The target is a DsrE/DsrF-like family protein from Succinivibrionaceae, and the sequence used here may be just one domain of it.

Target: MILIVISSSPVIDNLYEQGIETALNLADAEIDVSVLIEGEFLNCVEANPQCTGAKKLGQCKLYEVSVYSQSKVDLPFVKAIDTANLQQQASKIVVF

The binder is a 112-residue nanobody (VHH), numbered sequentially rather than by an antibody scheme.

Starting design: EVQLVESGGGLVQAGGSLRLSCVASGITISSSDLAWYRQPPGNERDWVATIEVGSISYADSVKGRFTVSRDNAKNTLYLQMNSLEPEDTATYYCWDYNEFIWGQGTLVTVSS

This is the structural model for those sequences.
């Protein structure tokens, strides 16, 4: 499985958007991909679940791309998980 | 109609055990991504465990004490809670990540 990590601030630049689009493109090509949100991206989404970054992240649900975080998030499709185990199972990790 | 119904909560002494059930209808437990969450009195909802097809993950605070399992014939998700502590006192909910639905919750009270 390829793991796309979204950690950049969605307020400063649009790097998170490139990461999400990469995951969607991989899923469209039928490649096994998952998304992990963390860092400044997670902080911003927690502070404002209605922000553009959170809405963009919702596209992962439509493409059946699993989205994970280390703890609870007020986005219903985001799965809480032990992120260390997830990262160990990835064959490639790409950070945005 | 998708419905999740929790049961099995109650009052138990510290160090004790309790098993919670989440009976599902309108979905197939064996192919669903589900979780247990808990809400301590006056606090926000905390993640307890996630079960996906082929994997189970636990919060650090419950590892080694809590176990999630499925009974596909009864379409039921279980939470076995051992070595309970007063800090485990909460309303426990099951959650469906695919249908975005909560159960009504079941209250667990752990006395010291």
């Amino acid at each position: 499985m390829i793991l796309i990590v979204i950690s950049s601030s969605p307020v400063i630049d649009n790097l998170y958007e490139q990461g999400i689009e990469t995951a969607l493109n991989l899923a469209d090509a039928e490649i096994d991909v998952s998304v992990l949100i963390e860092g400044e991206f997670l902080n911003c989404v927690e502070a404002n679940p209605q922000c553009t970054g959170a809405k963009k992240l919702g596209q992962c649900k439509l493409y059946e791309v699993s989205v994970y975080s280390q703890s609870k998030v007020d986005l219903p499709f985001v799965k809480a998980i032990d992120t260390a185990n997830l990262q160990q199972q990835a064959s490639k990790i790409v950070v945005f | 109609e998708v419905q999740l119904v929790e049961s099995g909560g109650g009052l138990v002494q510290a160090g004790g055990s309790l098993r919670l059930s989440c009976v599902a209808s309108g979905i197939t437990i064996s192919s669903s991504d589900l979780a247990w969450y808990r809400q301590p009195p006056g606090n926000e909802r905390d993640w307890v465990a996630t079960i996906e097809v082929g994997s189970i993950s636990y919060a650090d605070s419950v590892k080694g004490r809590f176990t999630v399992s499925r009974d596909n014939a009864k379409n039921t998700l279980y939470l076995q809670m051992n070595s309970l502590e007063p800090e485990d006192t909460a309303t426990y909910y099951c959650w469906d990540y695919n249908e975005f639905i909560w159960g009504q919750g079941t209250l667990v009270t752990v006395s010291s």

The site is mostly loop, centred on target Pro76 to Asp82 and bordered by helices and strands. All three of the starting binder's CDR loops touch it, as does the framework. Every structure and outcome here is a model's prediction, a plausible guess with no measurement behind it.

## Trial 1: Positions 33, 57 and 100

D33E+S57I+F100V ranks lower than the starting design. Binder Asp33 (CDR1) normally forms a salt bridge with target Lys79, Ser57 (CDR2) hydrogen-bonds to the target's Asp82 backbone, and Phe100 (CDR3) rests against target Lys61, Pro76 and Phe77. The variant has no reliable pose, so the longer acid, missing hydroxyl and smaller hydrophobe are all suspects.

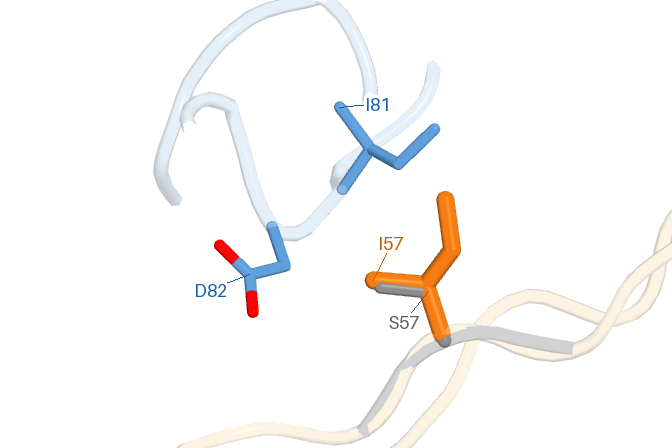
S57I near target Ile81 and Asp82, overlaid on the earlier pose, with the old side chain gray, the new one orange and target residues blue. Dashes in these pictures mark polar contacts in a single prediction; the description keeps to bonds found in a majority of the models.

## Trial 2: Position 33 and CDR3

D33E+Y97F+N98V+F100Y also ranks lower. Binder Tyr97 lies against target Val78 and Lys79 and hydrogen-bonds to the Ala80 backbone, while Asn98 has no stable partner. The new complex is too uncertain to interpret, but removing Tyr97's hydroxyl or lengthening Asp33 could disturb the fit around target Lys79.

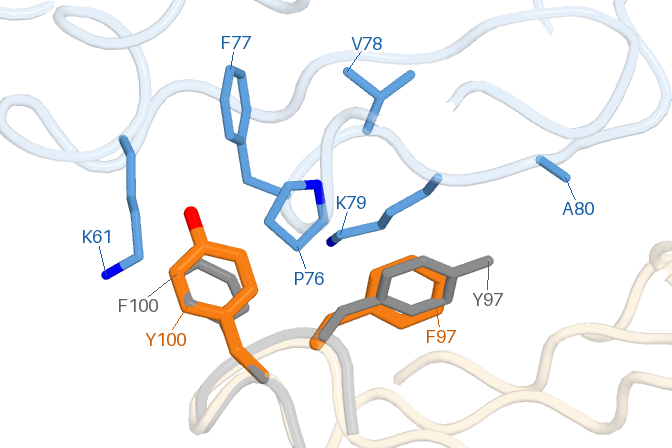
Y97F+F100Y overlaid on the earlier pose, beside target Lys61 and Pro76 to Ala80.

## Trial 3: All three CDRs

T28N+G54K+S55I+F100Y ranks higher and becomes the best design so far. Binder positions 54 and 55 previously had no lasting contacts. Now Lys54 forms a salt bridge with target Asp32, and Ile55 nestles against target Ile81 and Gln89. Tyr100 keeps the phenylalanine's packing and adds a hydrogen bond to target Lys61, while position 28 stays off the interface. The wider footprint probably helps, though no single mutation can take the credit.

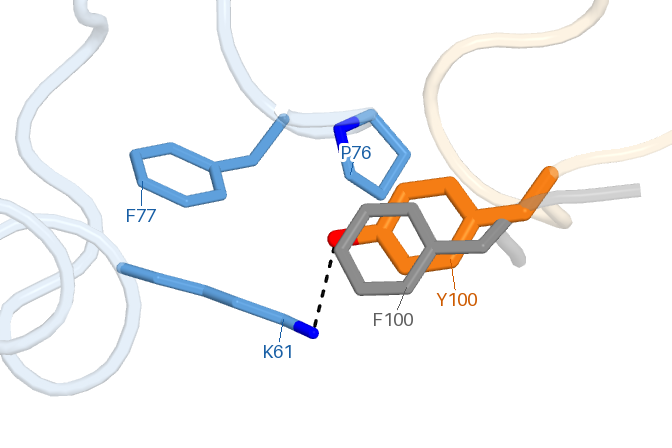
F100Y beside target Lys61, Pro76 and Phe77.

## Trial 4: Positions 33, 52, 55 and 100

D33G+E52I+I55G+Y100M ranks far lower than the best design so far. It removes both binder acids paired with target Lys79, including Glu52, which also hydrogen-bonds to target Tyr68. Ile55's side chain and Tyr100's ring go too. No dependable pose emerges, plausibly because so much charge pairing and packing vanish together.

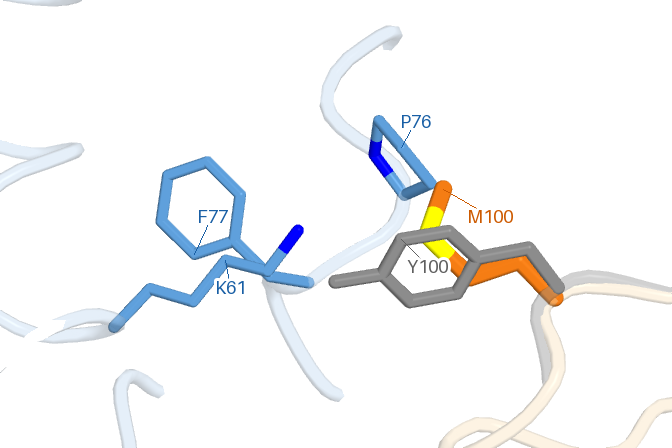
Y100M overlaid on the earlier pose, near target Lys61, Pro76 and Phe77.

## Trial 5: Position 98

N98D is predicted to be harmless but no improvement, and is not kept. Neither the amide nor the acid holds a steady target contact from this CDR3 position, which fits the unchanged ranking.

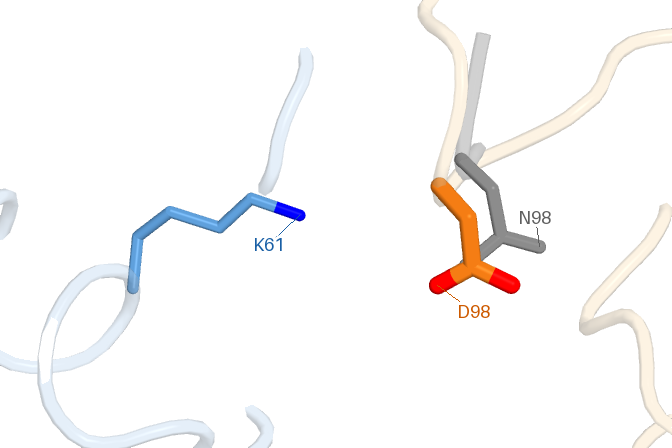
N98D with target Lys61.

## Trial 6: Position 52

E52Y is predicted to be helpful and is carried forward. Binder Glu52's salt bridge to target Lys79 and hydrogen bond to Tyr68 are lost. In exchange, the tyrosine packs against target Tyr68, Lys79 and Ile81 and hydrogen-bonds to the Ala80 backbone. These contacts apparently compensate, with binder Asp33 still there to balance the lysine.

Elsewhere, binder Glu44 and Arg45 engage target Lys72, Ser57 reaches target Asn85, and Ile55 leaves target Ile81, so the benefit may not be purely local.

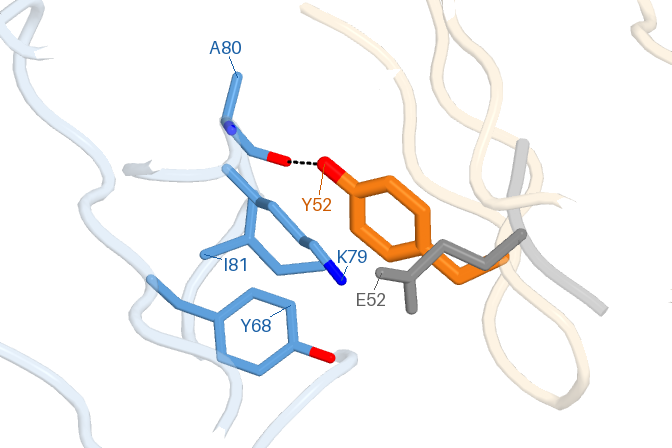
E52Y among target Tyr68, Lys79, Ala80 and Ile81.

## Trial 7: Positions 33, 52, 58 and 97

With D33W+Y52F+Y58I+Y97T, the design ranks much lower. Binder Tyr52 and Tyr97 both hydrogen-bond to the target's Ala80 backbone, whereas Tyr58 only grazes target Asp82. Replacing them while swapping Asp33 for a bulky, neutral ring may leave the target's central loop poorly matched, but the pose is too uncertain to confirm this.

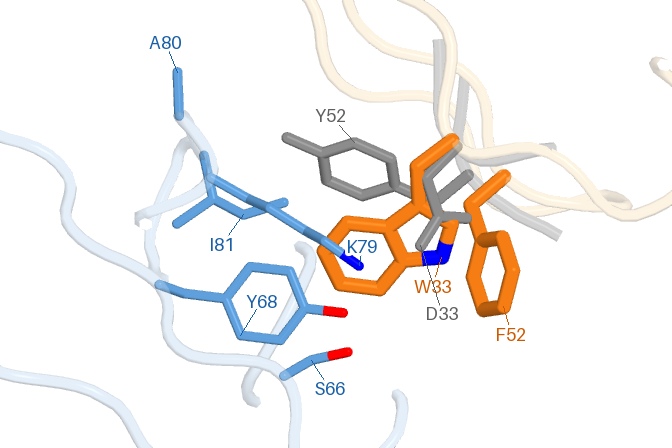
D33W+Y52F overlaid on the earlier pose, near target Ser66, Tyr68 and Lys79 to Ile81.

## Trial 8: Positions 33, 55 and 57

D33E+I55V+S57G is predicted to be very harmful. In the best design so far, binder Ile55 leans on target Leu86 and Gln89, and Ser57 touches target Ile81 and hydrogen-bonds to Asn85 and the Asp82 backbone. Trimming both could loosen CDR2, although the model cannot place the variant confidently. D33E recurs in lower-ranked variants but is never tested alone.

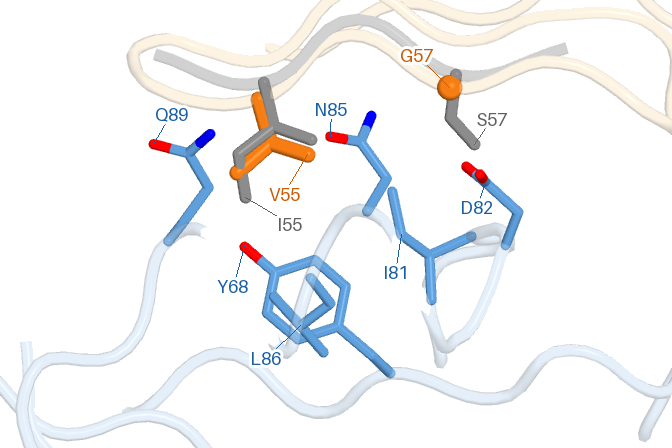
I55V+S57G near target Tyr68, Ile81, Asp82, Asn85, Leu86 and Gln89.

## Trial 9: Positions 52, 56 and 98

Y52D+I56T+N98D ranks higher, and all three mutations are kept. Binder Asp52 gives up the tyrosine's packing and backbone bond but restores a salt bridge to target Lys79 and a hydrogen bond to Tyr68. Thr56, like the isoleucine, merely brushes target Asn85. Asp98 now pairs with target Lys61, which it did not do in trial 5, so its role seems to depend on context.

Binder Lys54 adds hydrogen bonds to target Ser34 and the Val33 backbone, and Ile55 reaches target Tyr68, perhaps because the smaller residue at 52 lets CDR2 settle differently. Meanwhile, binder Glu44 loses its bridge to target Lys72, Ser57 its packing on Asn85, and Tyr100 its packing on Lys61.

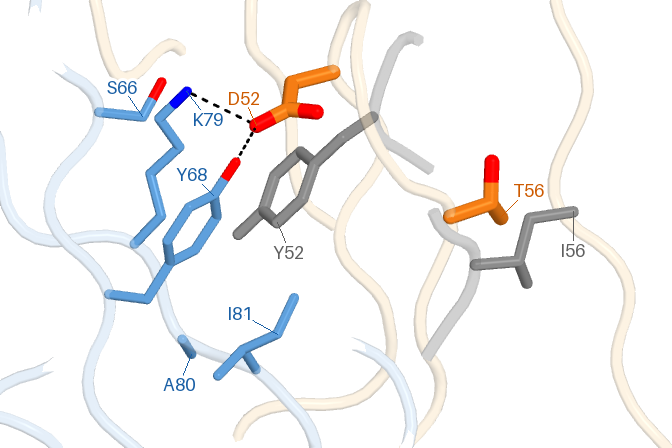
Y52D+I56T with target Ser66, Tyr68 and Lys79 to Ile81.

## Trial 10: Positions 54 and 55

K54A+I55N ranks far lower. Alanine cannot reproduce binder Lys54's salt bridge and hydrogen bonds at target Asp32 to Ser34. Polar asparagine is an unlikely match for Ile55's surroundings: target Tyr68, Ile81, Asn85, Leu86 and Gln89. The loss of a credible pose suggests this pair matters, without separating their contributions.

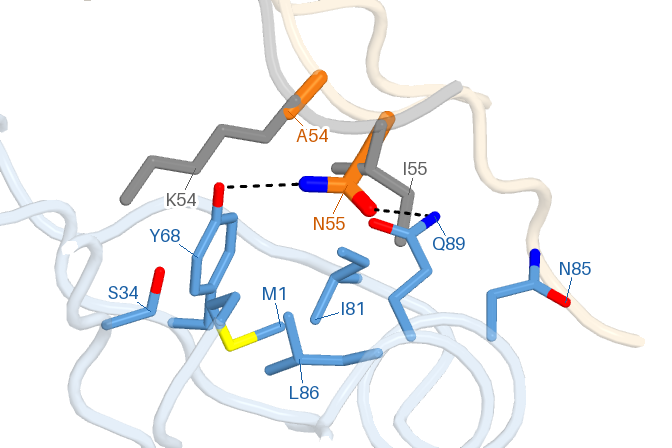
K54A+I55N near target Met1, Ser34, Tyr68, Ile81, Asn85, Leu86 and Gln89.

## Trial 11: Position 99

E99H leaves the ranking essentially unchanged and is set aside. This CDR3 residue has no persistent target contact in either form, so its charge appears to matter little.

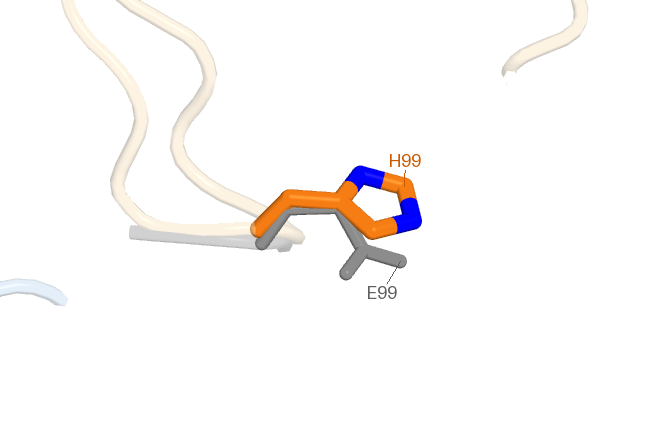
E99H, with no target residue close enough to draw.

## Trial 12: Positions 29, 56, 98 and 100

I29V+T56I+D98N+Y100E ranks about level with the best design so far, which stays in place. Binder position 29 remains off the interface and 56 still skims target Asn85. Asn98 loses the salt bridge to target Lys61, but Glu100 forms its own, keeping the tyrosine's contact with Pro76 while giving up Phe77. This looks like compensation, with either position able to supply the acid.

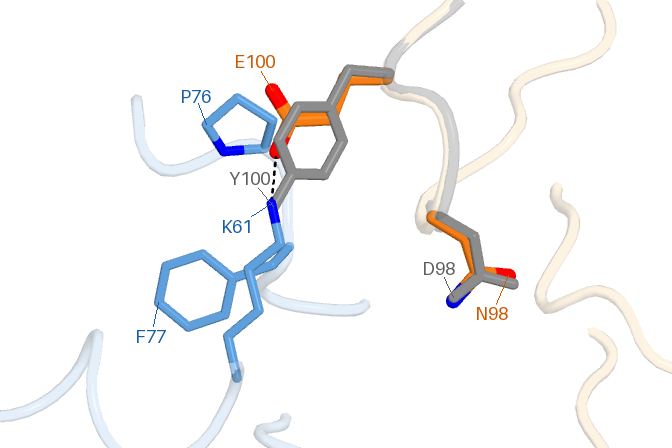
D98N+Y100E beside target Lys61, Pro76 and Phe77.

## Trial 13: Positions 58, 97 and 100

For Y58R+Y97M+Y100F, the prediction is severe harm. Binder Tyr58 is peripheral, and phenylalanine at 100 already packed against target Pro76 and Phe77 in the starting design. Suspicion therefore falls on Met97, which lacks the ring and hydroxyl that suit target Val78 to Ala80. Without a trustworthy pose, the new arginine cannot be ruled out.

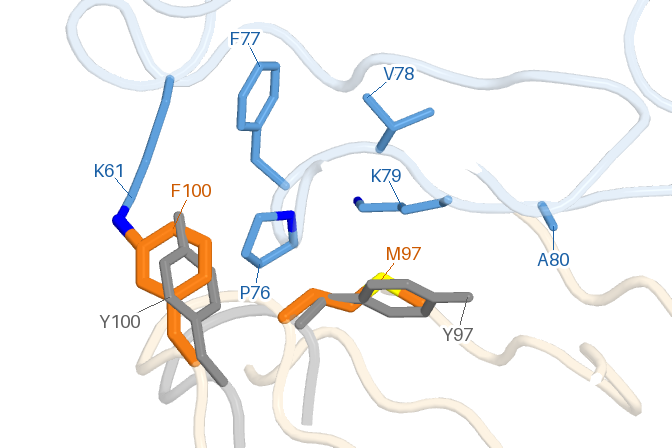
Y97M+Y100F near target Lys61 and Pro76 to Ala80.

## Trial 14: Positions 50, 54 and 97

T50S+K54N+Y97D ranks much lower. Serine could in principle keep binder Thr50's hydrogen bond to the target's Ala80 backbone. However, Asn54 has no charge to pair with target Asp32, and Asp97 has no ring to cover target Val78 and Lys79. Those losses seem the likelier causes, though the binder's placement is unresolved.

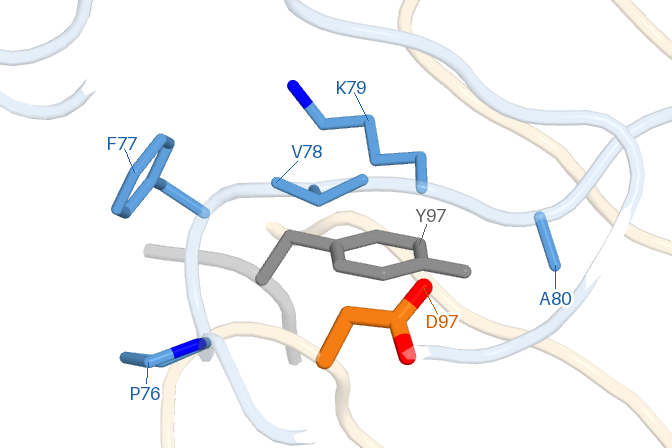
Y97D beside target Pro76 to Ala80.

## Trial 15: Positions 53 and 95

V53S+W95Y is predicted to be helpful and becomes the best design so far. In CDR3, binder Trp95 packed against target Pro76, whereas Tyr95 hydrogen-bonds to that residue's backbone. Position 53 has no stable contact before or after, and binder Lys63 loses its packing on target Asp82 but keeps the salt bridge. The new hydrogen bond is a plausible explanation, although Ser53 could act indirectly.

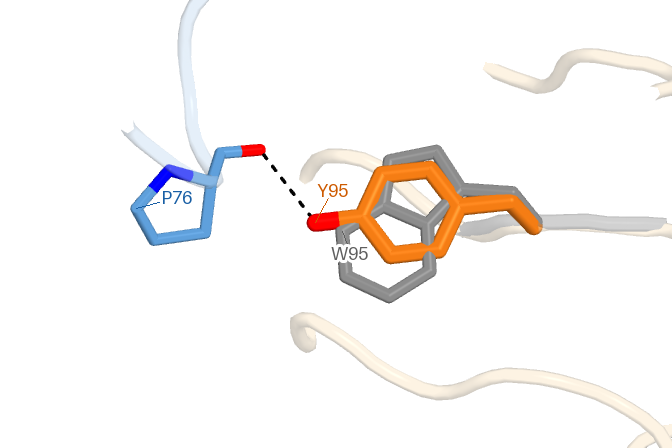
W95Y beside target Pro76.

## Trial 16: Positions 54, 97 and 100

K54A+Y97G+Y100F ranks far lower, with no convincing pose. Phe100 retains a ring for target Pro76 and Phe77, but the binder loses Lys54's hold on target Asp32 to Ser34 and Tyr97's side chain along Val78 to Ala80. Stripping these separate contact patches probably explains the fall.

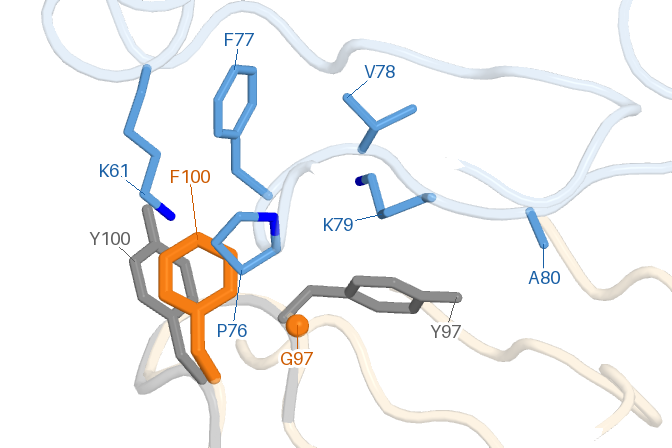
Y97G+Y100F overlaid on the earlier pose, near target Lys61 and Pro76 to Ala80.

## What the predictions favor

The best design overall comes from trial 15. It ranks far higher than the start, has a confidently predicted interface, and carries T28N+E52D+V53S+G54K+S55I+I56T+W95Y+N98D+F100Y.

Final design: EVQLVESGGGLVQAGGSLRLSCVASGINISSSDLAWYRQPPGNERDWVATIDSKITSYADSVKGRFTVSRDNAKNTLYLQMNSLEPEDTATYYCYDYDEYIWGQGTLVTVSS

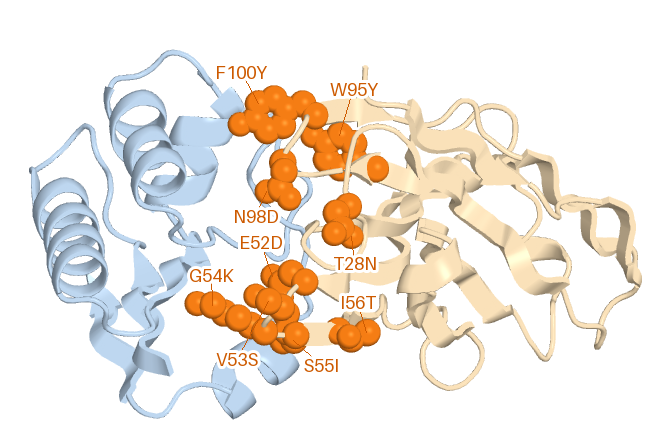
The final complex, with the target pale blue, the binder pale orange and side chains that differ from the start as orange spheres.

The predictions favor matching the target's charges: binder Asp33 and Asp52 for target Lys79, Lys54 for target Asp32, and an acid at 98 or 100 for target Lys61. Tyrosine also suits position 52, outranking glutamate in a direct comparison. Binder Lys63 pairs with target Asp82, while binder Asp60 remains close to that same acid, an untested potential repulsion.

They also favor hydroxyl-bearing residues along the backbone of the target's central loop: binder Tyr95 at Pro76, Thr50 and Tyr97 at Ala80, and Ser57 at Asp82. Hydrophobic packing comes from binder Trp47 on target Ala80 and Ile81, Ile55 between target Tyr68, Ile81 and Leu86, and Tyr100 on target Pro76 and Phe77. Binder positions 29, 56 and 99 appear tolerant of the substitutions tried.

The changes to avoid are replacing binder Asp33, Ser57 or Tyr97, removing Lys54's charge, and making Ile55 smaller or polar. Every variant with one of these ranks lower, although each carries other mutations too, so the individual costs remain inferred.